Scientist: How does a nanobody grip a surface where oily side chains sit among charged ones? Burying hydrocarbon generally pays, but taking water away from a charge costs energy. This mostly helical site, on a MerR family transcriptional regulator from Pseudomonadota, has both.

The target is: MNLEPLSIGEIARRSGVSAHTLRFYEAEGILQPAGRAGNGHRRYRDEDLAWLAFVLRLKHTGMPLAEIRRYAVLRAQGEATTGERLAMLERHRERLAAQIDELQASARALDDKIGIYRGLLAATGERA

The starting nanobody is: QVQLQESGGGLVQPGSSLRLSCAASGFTFFEFAMAWVRQAPGKGPEWVSSISDSGGTTWYATSVKGRFSISRDNPSKTLYLQMNSLRPEDSAVYYCARAVLFIHYLLFLYRGQGTQVTVSS

This is the structural model for those sequences.
């Protein structure tokens, strides 16, 4: 079963990413369409959609736009930059791990506070 | 030319196991999420399981969770579905599907010809 290349509007509807965001990524050189369809609409290959999904994951996990742009430039240069791209992802993963540790510490502190309030409610119920 | 070729189906008794394979070619396999979709006669397609491009994250339909296991081998460009404790209601044509995994949405791009699984006593 074959799918036709998707227009920017169809990508936006299915992905939840606005057409404005997609055009912004095109302007920044992060996303490049393969060409235009016979009806004049922008066309994206399946590989471009996979790339977009990866870019969105980097953004969601907090990679700064400048780093995403740098990664895109390196990716466009092909296999010669695999090592540098790996290093960028490793550094990002380390930063993400630190953020996860901070959230876990905050969750533990919240658990302690909840425990205090549960104890207060139990003591109040006993005295009533 | 994108190709997905499913195999490993057959006729088995309830409680049996089967392992489905899907050989992929014509695209960069490790860049795409993959999924299994099944379709029983007279019914619409049903999503079964999905796996991220790296294989690090998996998802399952409630009806198969705990019984089925999805995996992939990116060097050999192969997707698998291990199906344990098979039931008659698992009978269907099983399709391998190439997909793109957005954070909150799985976009299906292409599926193969399918392999028949029949579970009956």
């Amino acid at each position: 079963m074959n799918l036709e290349p998707l227009s920017i509007g169809e990508i936006a509807r299915r992905s939840g990413v606005s057409a404005h965001t997609l055009r912004f990524y095109e302007a920044e050189g992060i996303l490049q369409p393969a060409g235009r369809a016979g009806n004049g609409h922008r066309r994206y290959r399946d590989e471009d959609l996979a790339w977009l999904a990866f870019v969105l994951r980097l953004k969601h996990t907090g990679m700064p736009l400048a780093e995403i742009r740098r990664y895109a430039v390196l990716r466009a240069q092909g296999e010669a930059t695999t090592g540098e791209r790996l290093a960028m992802l490793e550094r990002h993963r380390e930063r993400l791990a630190a953020q996860i540790d901070e959230l876990q510490a905050s969750a533990r502190a919240l658990d302690d506070k909840i425990g205090i309030y549960r104890g207060l409610l139990a003591a109040t119920g006993e005295r009533a | 030319q994108v190709q997905l070729q499913e195999s490993g189906g057959g006729l088995v008794q309830p409680g049996s196991s089967l392992r489905l394979s899907c050989a992929a070619s014509g695209f960069t396999f490790f860049e795409f999420a993959m999924a299994w979709v099944r379709q029983a006669p007279g019914k619409g397609p049903e999503w079964v399981s999905s796996i991220s491009d790296s294989g690090g994250t998996t998802w399952y339909a409630t009806s198969v969770k705990g019984r089925f296991s999805i995996s992939r081998d990116n060097p050999s460009k192969t997707l698998y579905l291990q199906m344990n404790s098979l039931r008659p209601e698992d009978s269907a044509v099983y399709y391998c599907a190439r997909a793109v995994l957005f954070i909150h949405y799985l976009l299906f791009l292409y599926r193969g010809q399918g392999t028949q699984v029949t579970v009956s006593s």

Colleague: Every structure and outcome here is computed, and no binding has been measured. Numbering runs sequentially along each chain, without an antibody scheme. Each trial is compared with the parent, the best design so far.

Scientist: Take E31→K with F32→R, in the binder's CDR1 loop. E31 grazes target E47 and A50, while F32 rests against both and target D46.

Colleague: The pair comes out behind in the prediction, with no reliable pose. Positive charges near target acids are apparently not enough.

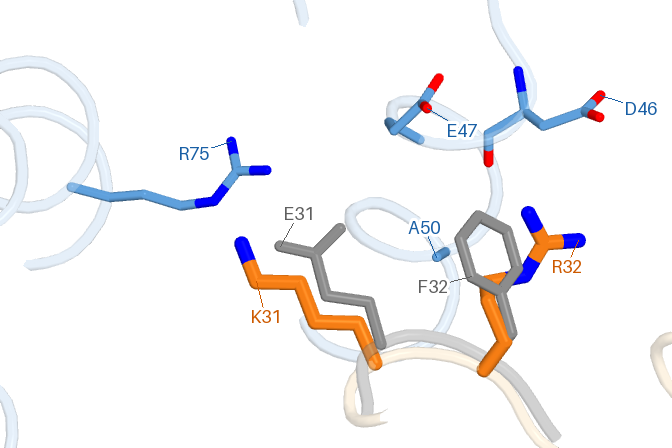
E31→K and F32→R overlaid on the parent's pose near target D46, E47 and A50, with old side chains gray, new ones orange and target residues blue. Throughout, dashed lines are the polar contacts of just the one model drawn; the discussion ignores those that don't recur across predictions.

Scientist: What about I103→M and L109→D, in CDR3? I103 touches target H60, and L109 lies against target D46.

Colleague: They are computed to be unfavorable, and the placement is uncertain. Aspartate might repel target D46, though methionine could also contribute.

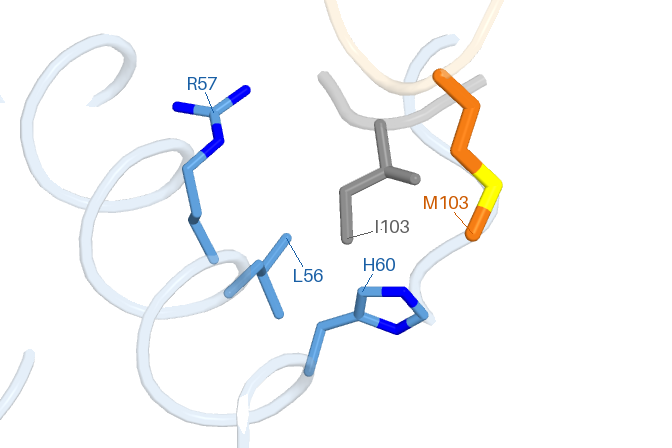
I103→M overlaid on the parent's pose, with target L56, R57 and H60.

Scientist: And V100→Q with F102→P? V100 contacts target L49 and A50; F102 nestles among target S15, L52, A53 and L56.

Colleague: This variant falls behind in the prediction and has no trustworthy pose. It probably sacrifices nonpolar packing, and proline may distort the loop.

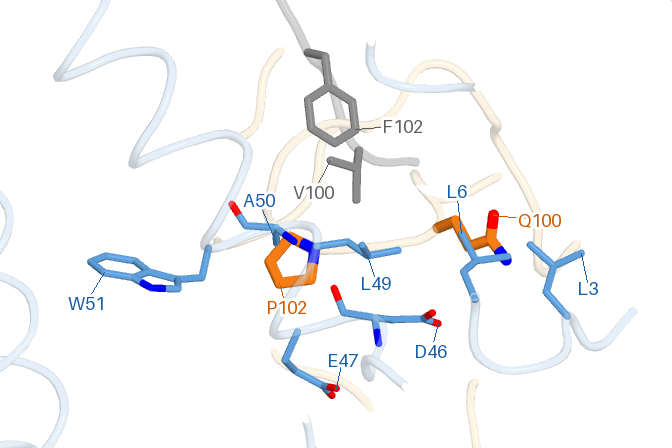
V100→Q and F102→P overlaid on the parent's pose near target L49 and A50.

Scientist: Suppose F32→R comes with L101→R. The ring lies on target D46, E47 and A50, while L101 only brushes target A53 and R57.

Colleague: That is computed to be unfavorable, leaving the contacts unresolved. Binder R101 could be repelled by target R57, but neither arginine is tested alone.

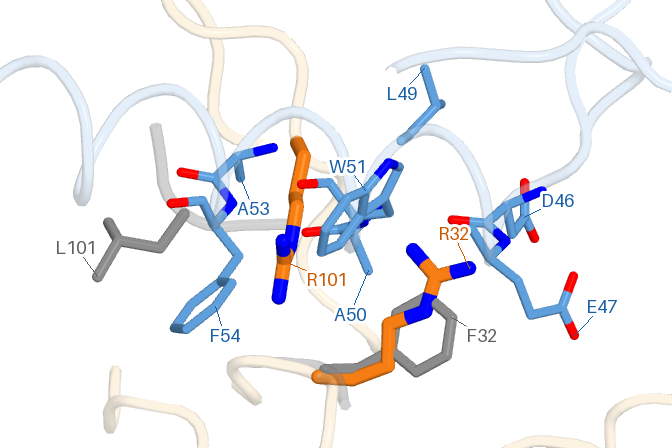
F32→R and L101→R overlaid on the parent's pose near target D46, E47, A50 and A53.

Scientist: How about shifting the ring with L101→Y and F102→T? L101 skims target A53 and R57, and F102 covers the patch around target L52 and L56.

Colleague: The combination comes out behind, with no dependable predicted pose. A ring next door seemingly cannot stand in for F102, although tyrosine may carry its own cost.

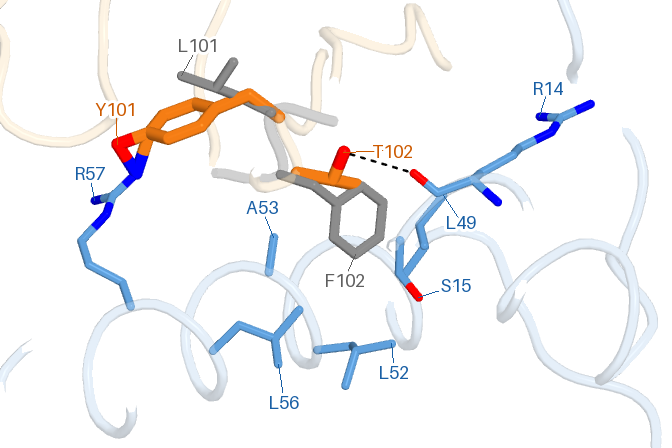
L101→Y and F102→T, with target L52, A53, L56 and R57.

Scientist: What does L109→N do alone, where leucine leans on target D46?

Colleague: It is computed to be unfavorable, so the starting design remains the parent. The pose is uncertain, but asparagine is similar in size and polar, suggesting that hydrocarbon matters here even beside an acid.

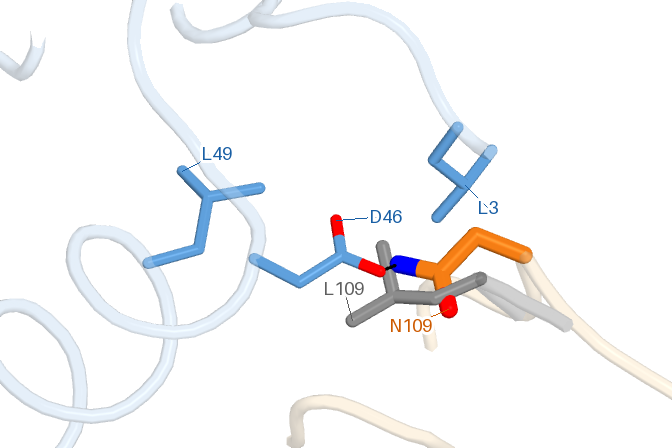
L109→N, with target L3, D46 and L49.

Scientist: And S54→G, in CDR2? That serine has no lasting contact with the target.

Colleague: It comes out ahead in the prediction and becomes the parent. Glycine has no lasting contact either, but the backbone of binder L101 gains a hydrogen bond to target R57. Extra flexibility might let the loops settle differently; the contacts don't establish the link.

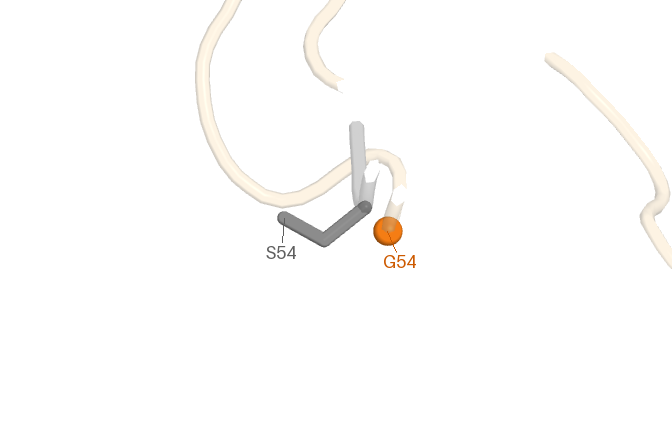
S54→G, with no target residue near enough to draw.

Scientist: On that parent, what about F32→K, replacing the ring against target D46, E47 and A50?

Colleague: The prediction puts it far behind, without a reliable pose. As the arginine variants hinted, a long, positive side chain seems ill suited here despite the neighboring acids.

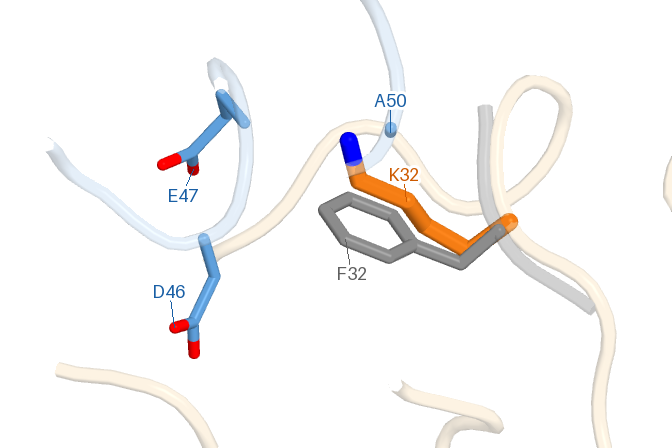
F32→K overlaid on the parent's pose, with target D46, E47 and A50.

Scientist: Consider Y105→F with L109→I. Tyrosine lies against target R14, and leucine against target D46.

Colleague: Together they are computed to be favorable, and both carry forward. F105 touches target L6 and I11 as well as R14, and I109 still meets target D46. Binder L107 gains target L6, while binder Y110 loses target M1. Dropping the hydroxyl plausibly suits the ring's oily neighbors, though the trial doesn't separate the replacements.

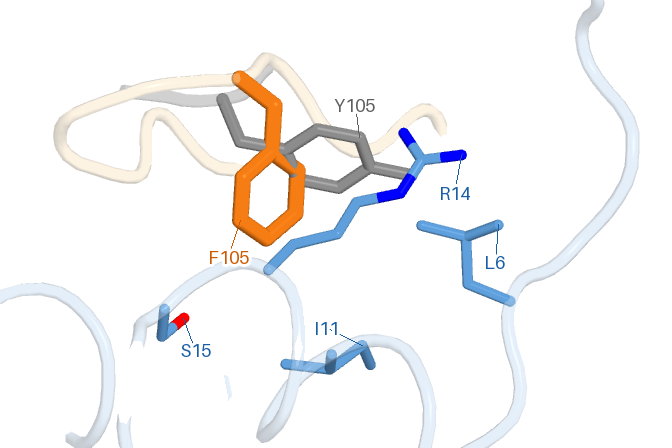
Y105→F, with the old binder overlaid on the new pose beside target L6, I11, R14 and S15.

Scientist: I103 now rests on target R57 and H60. How does I103→E fare?

Colleague: It is computed to be strongly unfavorable, with no clear placement. Glutamate could in principle pair with arginine, but isoleucine probably fits better against the arginine's hydrocarbon stem and the histidine ring.

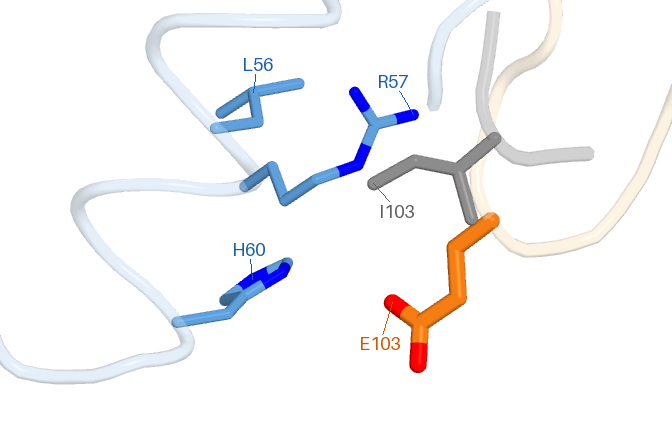
I103→E, with target L56, R57 and H60.

Scientist: And E31→H, where glutamate just reaches target E47 and A50?

Colleague: Histidine comes out ahead in the prediction and joins the parent. It lies against target E47 and hydrogen bonds to it, likely turning repulsion between acids into a polar partnership.

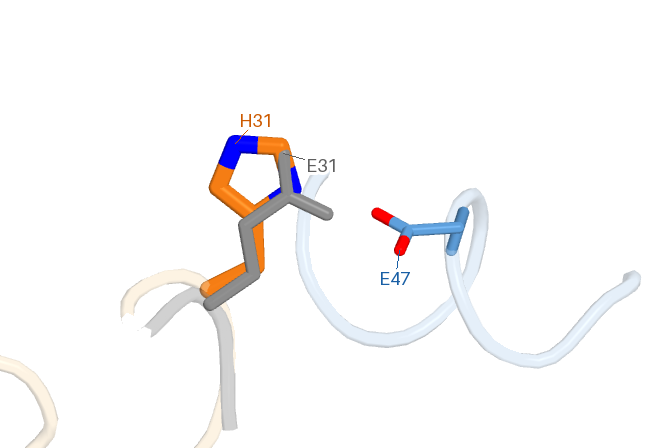
E31→H beside target E47.

Scientist: What about R98→S? This CDR3 arginine presses against target D46 and forms a salt bridge with it.

Colleague: The replacement is computed to be unfavorable. Serine keeps no persistent target contact. Binder F102 trades target I11 for S15, and binder L107 picks up target R14, but these shifts apparently don't repay the lost charge pair.

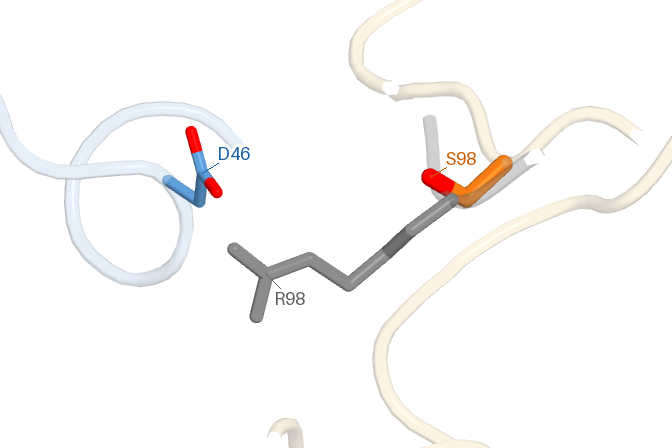
R98→S beside target D46.

Scientist: Then F102→R? In this parent, the ring sits among target I11, L52, A53 and L56.

Colleague: Arginine comes out far behind in the prediction, and no pose can be trusted. Burying a charge in that nonpolar patch is the likely problem.

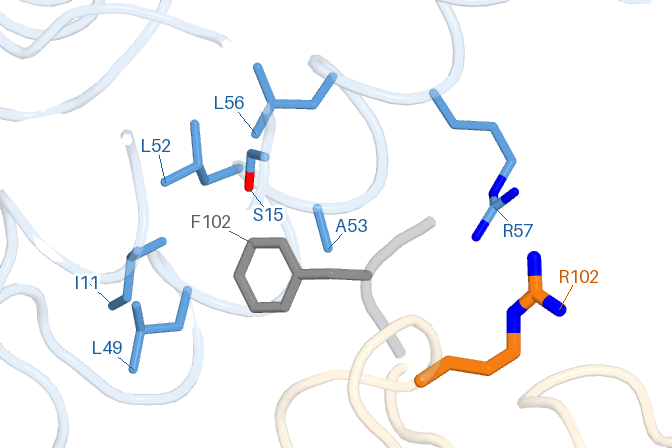
F102→R overlaid on the parent's pose near target I11, L52, A53 and L56.

Scientist: Take V100→I with F105→Y. Valine touches target L49 and A50, and F105 currently leans on target R14.

Colleague: This trial is computed to be unfavorable. I100 keeps valine's partners, Y105 only grazes target R14, and binder F102 exchanges target L52 for S15. The added bulk or the restored hydroxyl may nudge the loop aside.

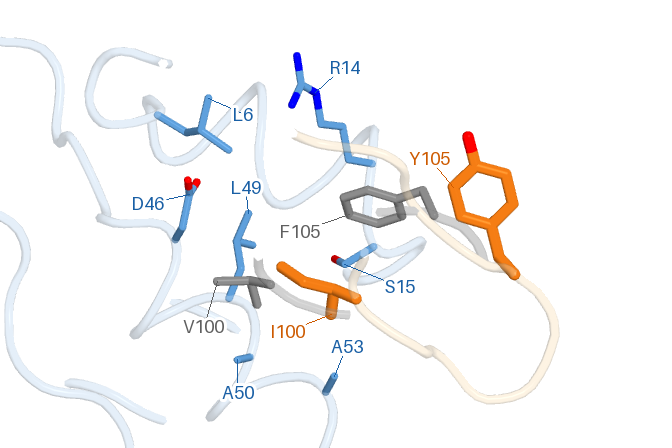
V100→I and F105→Y, with target R14, S15, L49 and A50.

Scientist: How does I103→Q do, in place of the isoleucine against target R57 and H60?

Colleague: It lands far behind in the prediction, its placement unresolved. Glutamine is neutral, so glutamate's charge is probably not the whole explanation; this position seems to prefer a nonpolar side chain.

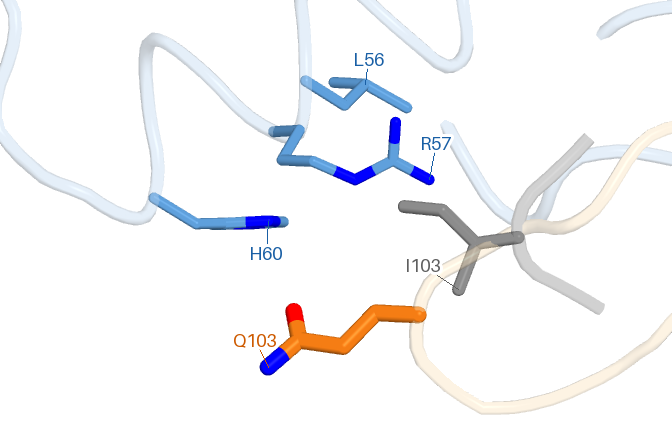
I103→Q, with target L56, R57 and H60.

Scientist: What about F32→N with I109→L? The ring covers target D46, E47 and A50, and isoleucine touches target D46.

Colleague: The pair is computed to be favorable and becomes the parent. N32 merely brushes target A50, L109 stays on target D46, and binder L107 gains target L49. Binder H31 loses its hydrogen bond and packing with target E47, while binder R98 keeps only its salt bridge to target D46. CDR3 may sit better, but the contacts don't clearly explain the gain, and neither replacement can be credited alone.

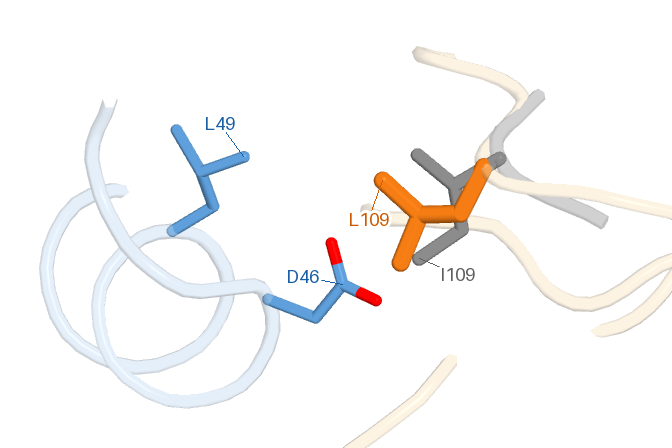
I109→L, with target D46 and L49.

Scientist: And L101→D with L107→F? The L101 backbone hydrogen bonds to target R57, and L107 rests on target L6 and L49.

Colleague: They come out far behind in the prediction, with no dependable pose. Aspartate may be costly to strip of water, or phenylalanine too bulky for the leucine's space.

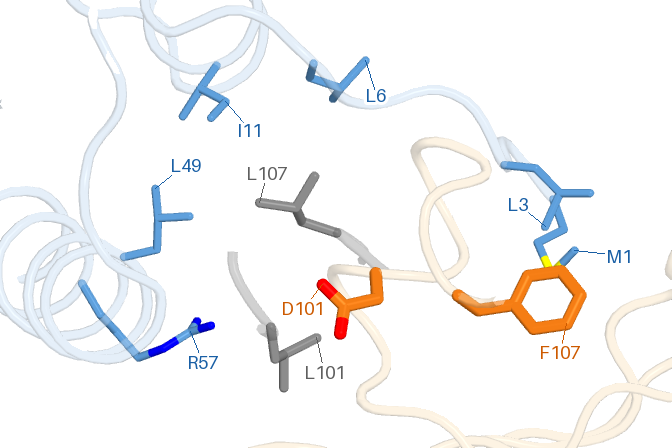
L101→D and L107→F overlaid on the parent's pose near target L6, L49 and R57.

Scientist: Which design ranks highest overall?

Colleague: The one carrying E31→H, F32→N, S54→G and Y105→F, with leucine back at 109. It comes out far ahead of the start in the prediction, with a confidently modelled interface.

Its sequence is: QVQLQESGGGLVQPGSSLRLSCAASGFTFFHNAMAWVRQAPGKGPEWVSSISDGGGTTWYATSVKGRFSISRDNPSKTLYLQMNSLRPEDSAVYYCARAVLFIHFLLFLYRGQGTQVTVSS

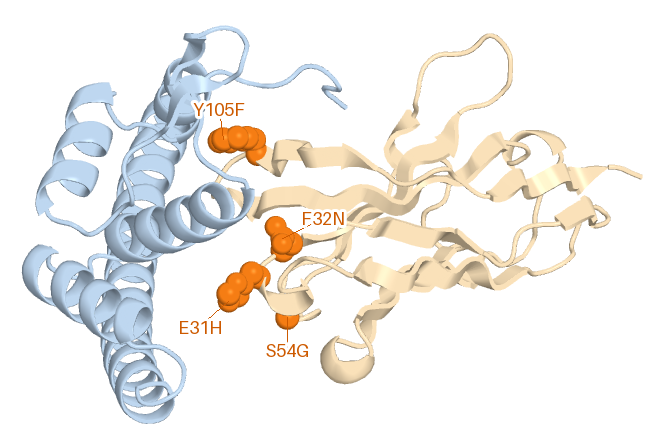
The whole final complex, with the target pale blue, the binder pale orange and side chains that differ from the start as orange spheres.

Scientist: So what does this target want from a binder?

Colleague: The predictions favor a largely nonpolar CDR3. That means phenylalanine at 102 against target I11, L52, A53 and L56, and another at 105 against target L6, I11 and R14. Aliphatic side chains surround them: V100 on target L49 and A50, I103 on target R57 and H60, L107 on target L6 and L49, and L109 on target D46. Binder R98 supplies a salt bridge to target D46, and the L101 backbone a hydrogen bond to target R57. Binder F108 and framework residues V37, P45 and W47 gather around target M1, though no trial probes them.

Outside CDR3, the predictions favor histidine at 31 and glycine at 54, and position 32 need not be aromatic. They disfavor removing R98, placing long positive side chains at 32 or 102, and making 103 or 109 polar, even where a nearby target charge seems to invite it.